Variants of a minibinder against a YwpF-like protein

The target was a YwpF-like protein from the Terrabacteria group.

Target sequence: MKTFKLISLQIVDGTDLIDIELDDGLIINKEDEKNTWLLEAYTDKSYYEFFQKLADQNKEVLVQAVITKKENDPAAFETAVHSVKQLETKMSVLLQGTLKRTKKDYAELLLGSLLQSGLSGDELLNEFKEKMQSRPKIPASKKL

Starting binder sequence: GLELLALTDAEARLRIRVDGHEIDVTVKLDEPLYDDDDLSVYRAEVPDPDPANAGKIVVLSLFIDYVGRRVIVEIKGQTLVARFDANGNPLN

Computed backbone of the complex, before any changes:
């Protein structure tokens, strides 16, 4: 297995892009036959209900992550929420999924998500263009 | 540095040395973030080993790599490794 630092994380939720403010983050490539990737976010407890709802829905979660260095281009993953844990002061969420190795693969998943949200025509095109250019924000962890 | 003091089904006991400061911690293994035959993943909130930060908490990541027979700890931006044998005995 190989481990990497999760620098920033952005979740696609319908037509919304949600930047997750990380206090810490971790990515694991298991290097197994199923090409399993694990993404873990250590966050404020205010995220608990959001992730727990995604877990309860057993919903596919498309994410973008900046890995190792803040200057790196985001990588896209198709995931599901594996676990959500309350800790003493913060919480942790673990996403399990697969790396989308090309912009084409990510673009197809994003387009599918926007179509399922009911977008069409010019709205679809504009949202697709905007979201294809989005990057996960670097957390403003200095406020805490 | 990292010294694995004990590894059982219930807990991992660790001696951690970071930035010239040492702390012993116990991580309970009953609620992993992830667990399969190859890997277990844990998060724990532990006291900061630095006496100047007494009363403050830092986050620790604990990986138990059953294939490589190693315990990996990430704390304060450092990655620390200890090994164990086929029976789970420390090999510090």
């Amino acid at each position: 297995m190989k481990t990497f630092k999760l620098i920033s994380l952005q979740i696609v939720d319908g037509t919304d892009l949600i930047d997750i403010e990380l206090d810490d983050g971790l990515i694991i490539n298991k290097e197994d036959e199923k090409n399993t990737w694990l993404l873990e976010a250590y966050t404020d407890k205010s995220y608990y209900e959001f992730f727990q709802k995604l877990a309860d829905q057993n919903k596919e979660v498309l994410v973008q992550a900046v890995i190792t260095k803040k200057e790196n281009d985001p990588a896209a993953f198709e995931t599901a929420v594996h676990s959500v844990k309350q800790l003493e002061t913060k919480m942790s969420v673990l996403l399990q999924g697969t790396l989308k190795r090309t912009k084409k693969d990510y673009a197809e998943l994003l387009l599918g998500s926007l179509l399922q949200s009911g977008l069409s025509g010019d709205e679809l095109l504009n949202e697709f263009k905007e979201k294809m250019q989005s990057r996960p924000k670097i957390p403003a962890s200095k406020k805490l | 540095g990292l010294e694995l003091l004990a590894l059982t089904d219930a807990e991992a006991r660790l001696r951690i040395r970071v930035d010239g400061h040492e702390i012993d911690v116990t991580v309970k293994l009953d609620e992993p973030l992830y667990d399969d035959d190859d890997l277990s993943v844990y998060r724990a909130e532990v006291p900061d080993p630095d006496p100047a930060n007494a009363g403050k908490i830092v986050v620790l990541s604990l990986f138990i790599d059953y294939v490589g027979r190693r315990v990996i700890v990430e704390i304060k931006g450092q990655t620390l490794v200890a090994r164990f044998d086929a029976n789970g005995n420390p090999l510090n």

Every structure and binding outcome here was predicted from a model of the interface, and none was measured.

1. The swap P32→D, in a binder loop, was predicted to diminish binding. Proline and aspartate both only grazed target K85, so the contacts did not explain the loss, although the more rigid proline may have helped to shape the loop. The starting binder remained the parent sequence, the best design so far and the basis for the next mutant.

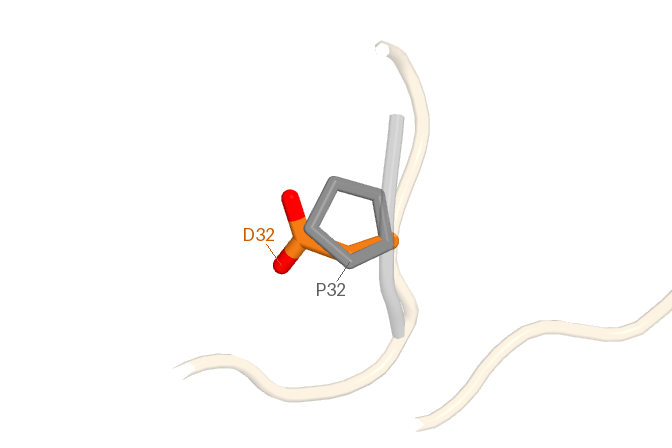
Binder P32→D, with no target residue near enough to draw; close-ups show the old side chain in gray, the new one in orange and target residues in blue. These views use one predicted model apiece and draw its polar contacts as dashes; some don't hold up in repeat predictions, and the text doesn't count them.

2. The mutant E74→R, on binder strand 7, was predicted to bind more tightly. Glutamate had made only glancing contact with target T3 and L26, whereas arginine packed against L26. Its longer side chain may have reached the leucine more easily, though this small contact change was thin evidence for a cause. R74 was carried forward.

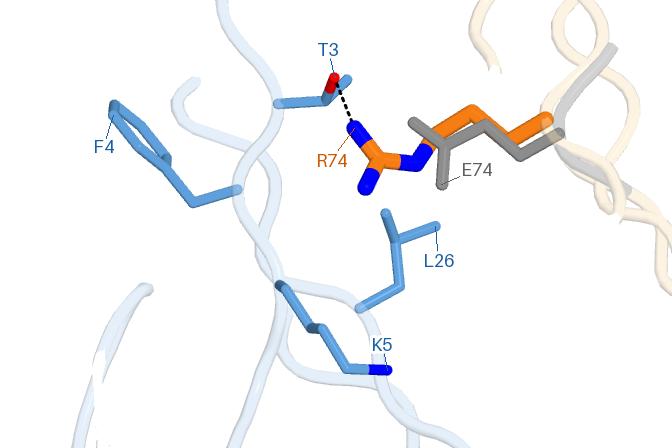
Binder E74→R beside target T3, F4, K5 and L26.

3. On binder strand 6, V59→P was predicted to be advantageous. Proline lay against target D24 and Y42, just as valine had. The contacts changed at binder R43, which gained packing with target Y42 and L87 and stopped packing against E40 while keeping its salt bridge to it. Proline often disrupts a strand, but here its constrained backbone may have helped to seat the arginine. P59 joined R74 in the parent sequence.

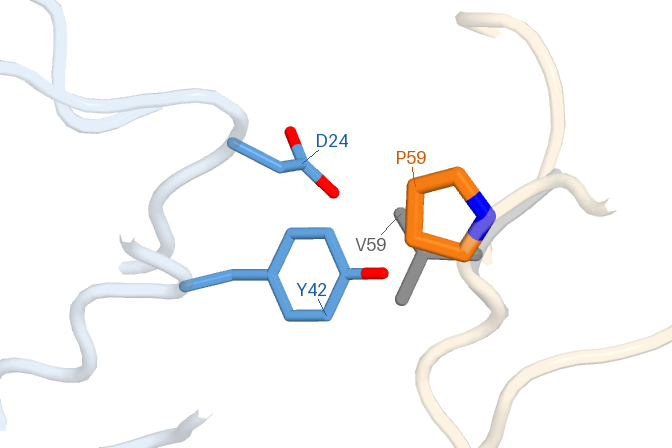
Binder V59→P with target D24 and Y42.

4. The charge reversal E45→R, on binder strand 5, was predicted to be severely damaging. Despite the like charge of nearby target E88, glutamate had formed hydrogen bonds with target Y42 and T89 and with the loop backbone at E88, T89 and K90. Arginine kept the Y42 bond and made a salt bridge with E88, but lost T89 and the backbone bonds. A carboxylate can accept hydrogen bonds from backbone amides and an arginine side chain cannot, which probably outweighed the better charge pairing. E45 was retained.

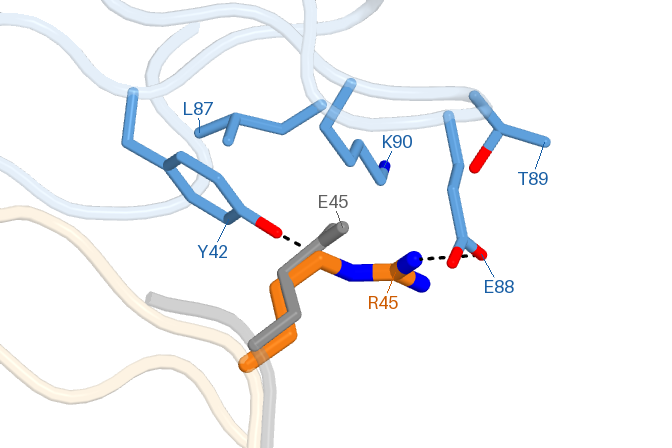
Binder E45→R among target Y42, L87, E88, T89 and K90.

5. With R43→Y, also on strand 5, the binder was predicted to bind far more weakly. Arginine had formed salt bridges with target D24 and E40 while packing against D24, Y42, L87 and S92. Tyrosine kept only L87 and S92, and the binder shifted on the target. Binder S61 and F63 now reached target E40, and binder R74 paired with target D24. Meanwhile, binder L33 left target E40 and S92, and binder E31 lost its backbone bond to target K85. The new contacts apparently could not replace a positive charge held between the acidic residues, and R43 stayed.

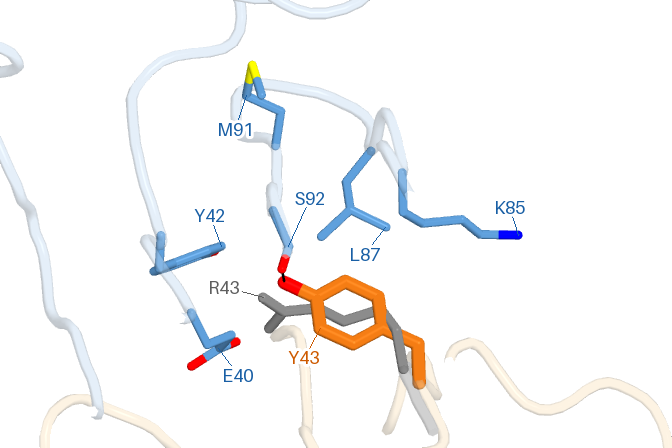
Binder R43→Y, with the old binder laid onto the new pose, near target E40, Y42, K85, L87, M91 and S92.

6. The binder loop swap E31→Q was predicted to be tolerated. E31 had made a backbone hydrogen bond with target K85, while glutamine only brushed that residue. Neither the bond nor the negative charge appeared to contribute much. With no gain, the parent sequence was left as it was.

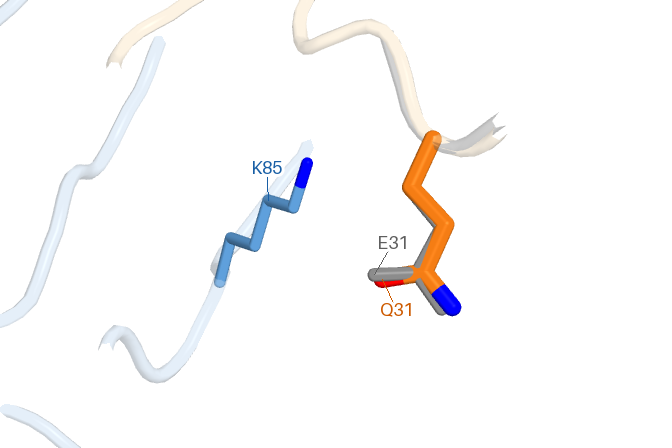
Binder E31→Q next to target K85.

7. R74→K, on binder strand 7, was predicted to leave binding about the same. In the model of the parent sequence, arginine now only skimmed target T3, F4, K5 and L26. Lysine kept the positive charge, packed against T3 and L26, and formed a hydrogen bond with T3. These closer contacts brought no clear benefit, and R74 was kept.

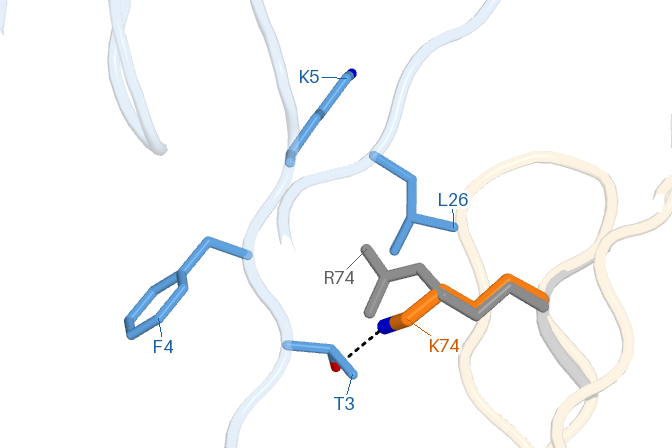
Binder R74→K with target T3, F4, K5 and L26.

8. The mutant A10→D, altered in a binder loop, was predicted to bind much like the parent sequence. Neither residue made a lasting contact with the target, so the added charge presumably had little to act on. The swap was not taken forward.

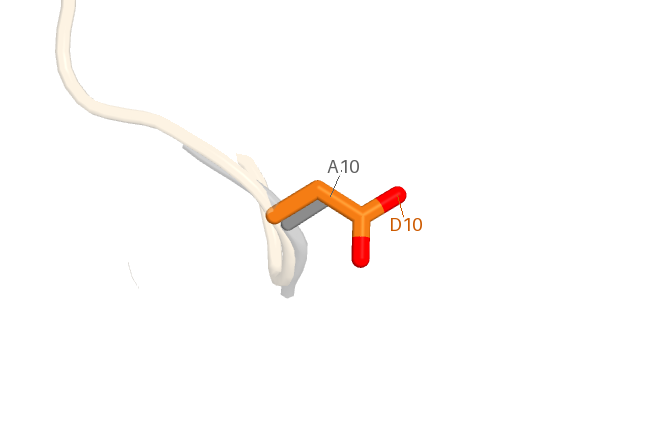
Binder A10→D, with no target residue close enough to be shown.

9. On binder strand 5, L39→F was predicted to be neutral. Leucine had rested against target M1 and I28. Phenylalanine kept I28 and exchanged M1 for K30 and L38, so the larger ring seemed to trade one patch of packing for another of similar value. L39 remained in place.

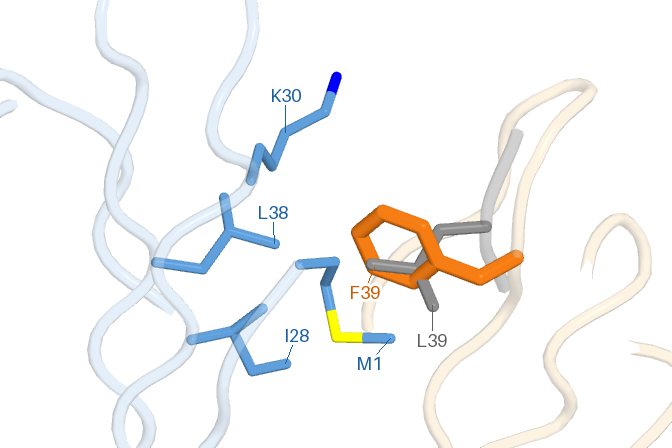
Binder L39→F near target M1, I28, K30 and L38.

10. Removing a hydroxyl from binder strand 4 with Y34→F was predicted to be tolerated. The hydrogen bond to target K30 disappeared, but the ring still sat against target K30, L38, H82 and L94. Elsewhere, binder P59 lost its packing with target D24. The result suggested that any contribution from Y34 came mainly through its ring. The parent sequence kept tyrosine.

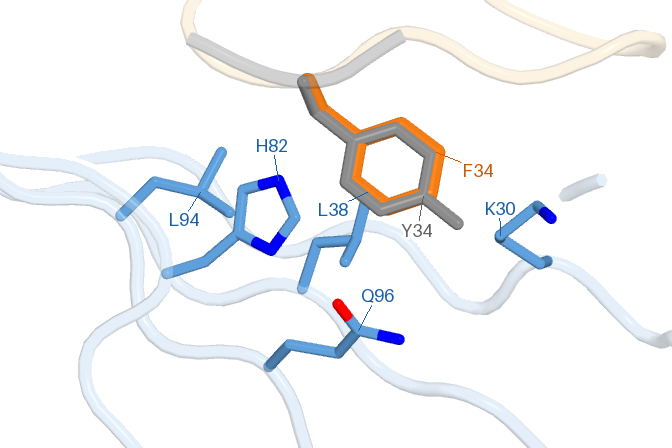
Binder Y34→F among target K30, L38, H82, L94 and Q96.

11. For the binder loop swap E31→G, predicted binding was essentially unchanged. Glycine preserved the backbone hydrogen bond with target K85, an interaction that needs no binder side chain. Together with the glutamine mutant, this implied that the glutamate side chain was dispensable. The swap was not adopted.

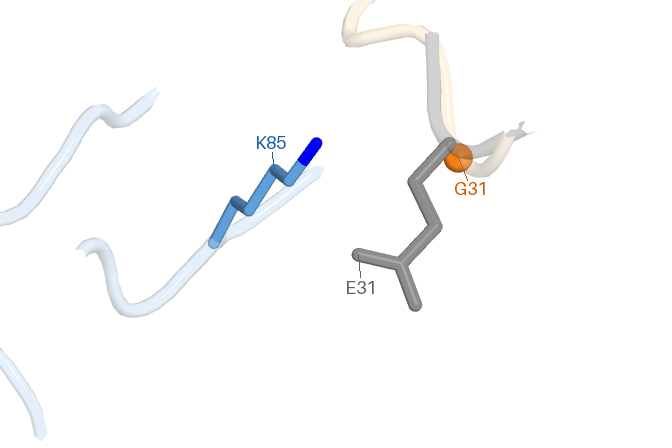
Binder E31→G beside target K85.

12. R74→E, which restored the starting residue on binder strand 7, was predicted to have little effect. Arginine's light contacts with target T3, F4, K5 and L26 gave way to a light contact with L26 alone. The gain in mutant 2 was thus not mirrored by a loss on reversal. The binder had acquired P59 in between, so the benefit may have depended on context, but the contacts did not settle this. R74 stayed in the parent sequence.

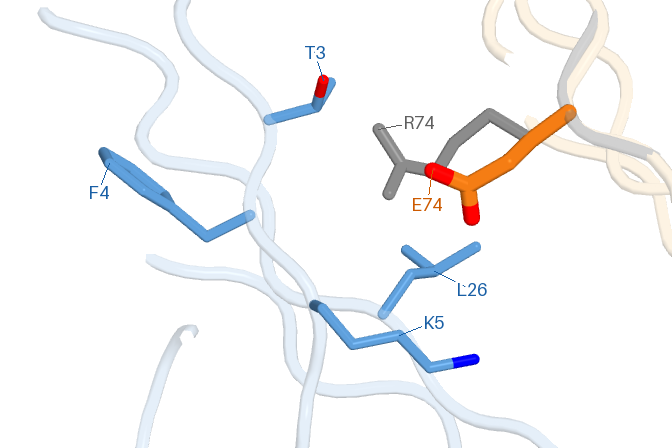
Binder R74→E near target T3, F4, K5 and L26.

13. The mutant D65→Y, on binder strand 6, was predicted to bind about as tightly as the parent sequence. Both residues packed against target M1, and with tyrosine present, binder P59 no longer packed against target D24. The aromatic ring found no additional partner at the end of the target chain, which may be why it added nothing. D65 was retained.

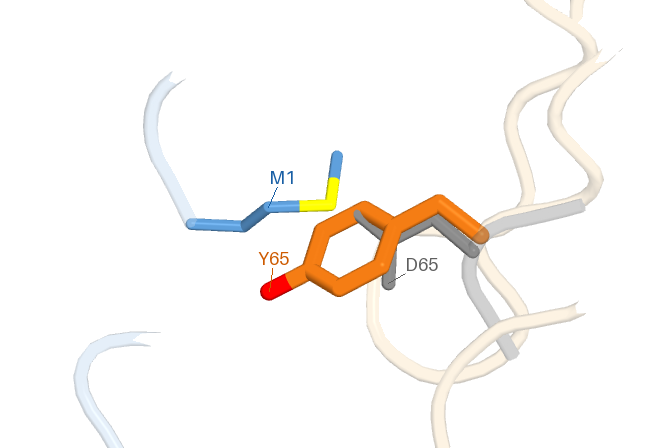
Binder D65→Y with target M1.

14. F63→V, on binder strand 6, was predicted to boost binding. Phenylalanine had covered target T3, L26 and I28, while valine touched only I28. Around it, binder V41 gained target L94, binder I72 gained target M1, and binder L39 moved from target M1 and I28 to K30. The smaller, β-branched valine suits a strand and may have let neighboring side chains settle better against the target. V63 was carried forward with P59 and R74.

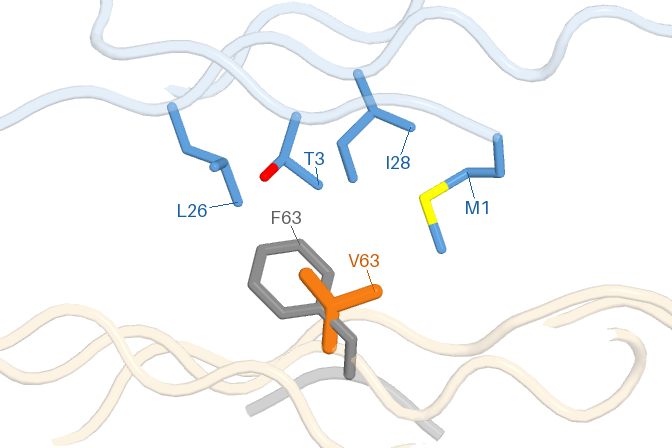
Binder F63→V beside target M1, T3, L26 and I28.

15. Repeated on strand 4 of the V63 binder, Y34→F was again predicted to be neutral. As before, the hydrogen bond to target K30 was lost while the ring held its place against K30, L38, H82 and L94. The hydroxyl therefore looked optional in both backgrounds. The parent sequence did not change.

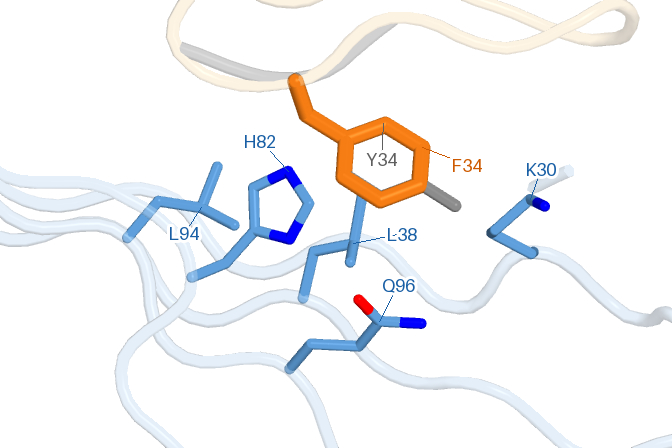
Binder Y34→F with target K30, L38, H82, L94 and Q96.

16. The strand 5 swap L39→F, also repeated with V63 present, was predicted to be tolerated. Leucine packed only against target K30, whereas phenylalanine reached M1, I28 and L38 as well. However, binder V63 lost target I28 and binder I72 lost target M1. The ring appeared to take over surface that its neighbors had already covered, and L39 was kept.

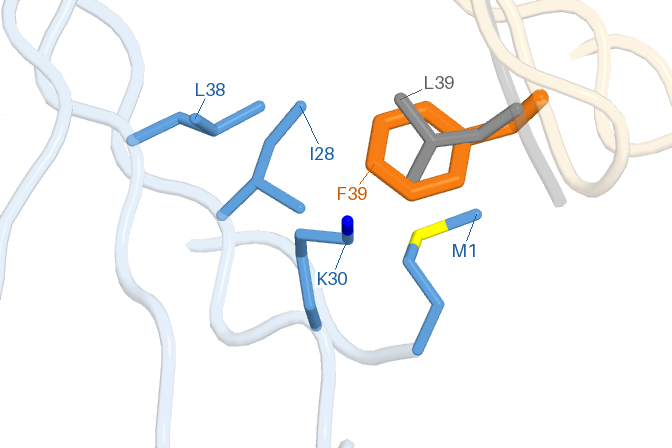
Binder L39→F among target M1, I28, K30 and L38.

17. On binder strand 6, S61→A was predicted to make no appreciable difference. Each of these small residues made only marginal contact with target L26, and the serine hydroxyl had no hydrogen bond with the target to lose. S61 remained.

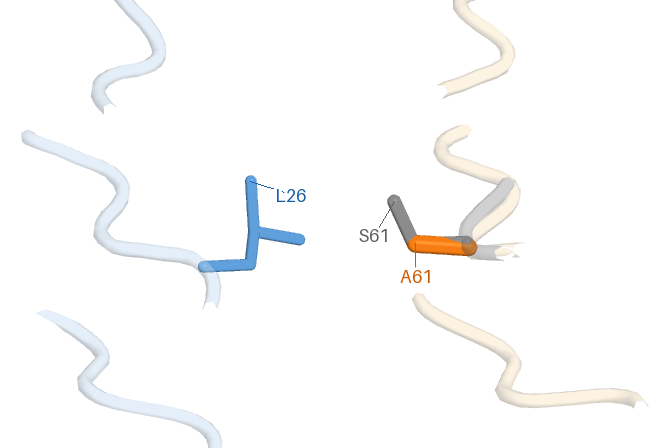
Binder S61→A next to target L26.

18. With L33→I, on strand 4, the binder was predicted to bind about as well as before. Isoleucine kept the backbone hydrogen bond to target S83 and the packing with E40, K85 and L94, but lost S92. Binder E31 gained a salt bridge with target K85, while binder V41 lost target L94. Either branched hydrophobic residue seemed to fit, and the parent sequence kept L33.

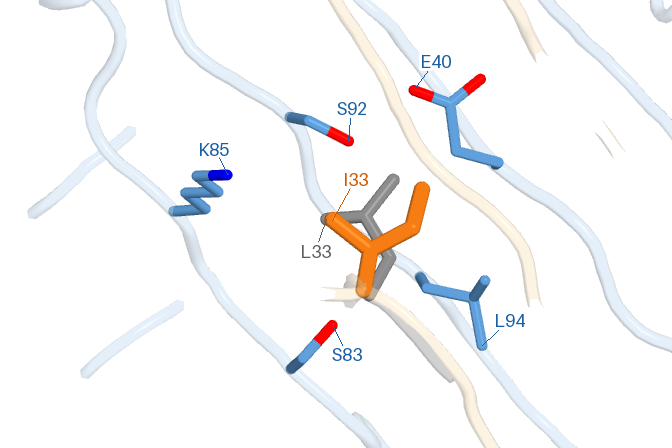
Binder L33→I with target E40, S83, K85, S92 and L94.

The best design overall was mutant 14, which carried V59→P, F63→V and E74→R. It was predicted to bind far more tightly than the starting binder, and its interface was modeled with confidence.

Final binder sequence: GLELLALTDAEARLRIRVDGHEIDVTVKLDEPLYDDDDLSVYRAEVPDPDPANAGKIVPLSLVIDYVGRRVIVRIKGQTLVARFDANGNPLN

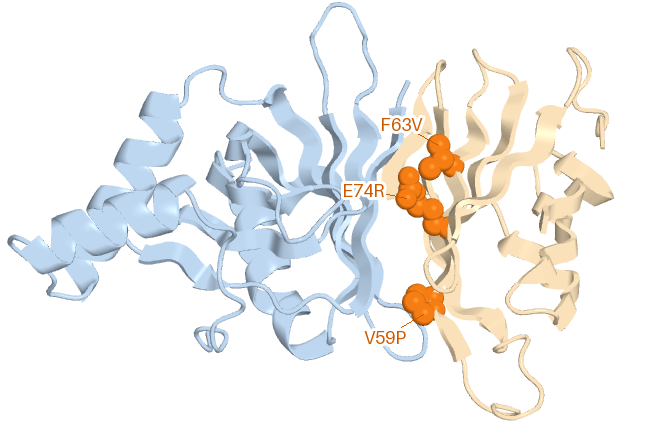
The whole final complex, with the target in pale blue, the binder in pale orange and the side chains that differ from the start as orange spheres.

Above all, the predictions favored two charged residues on binder strand 5: an arginine at 43 to pair with target D24 and E40, and a glutamate at 45 to form hydrogen bonds with target Y42 and the E88–K90 loop. Beside them, the models placed a branched hydrophobic residue at binder 33, with its backbone bonded to target S83, and an aromatic ring at binder 34, against target K30, L38, H82 and L94. Binder D36 and D38 formed salt bridges with target K30, though neither was varied.

On binder strand 6, the predictions preferred proline to valine at 59, against target D24 and Y42, and a compact valine at 63, against target I28. Binder R74 formed hydrogen bonds with target T3 in the final model, but lysine and glutamate did about as well once P59 was present. Binder positions 10, 31, 39, 61 and 65 accepted the swaps tried without gain. The predictions argued against aspartate in place of the loop proline at 32, a bulky ring at 63 and, most strongly, giving up the salt bridges of R43 or the loop hydrogen bonds of E45, even in exchange for a new charge pair.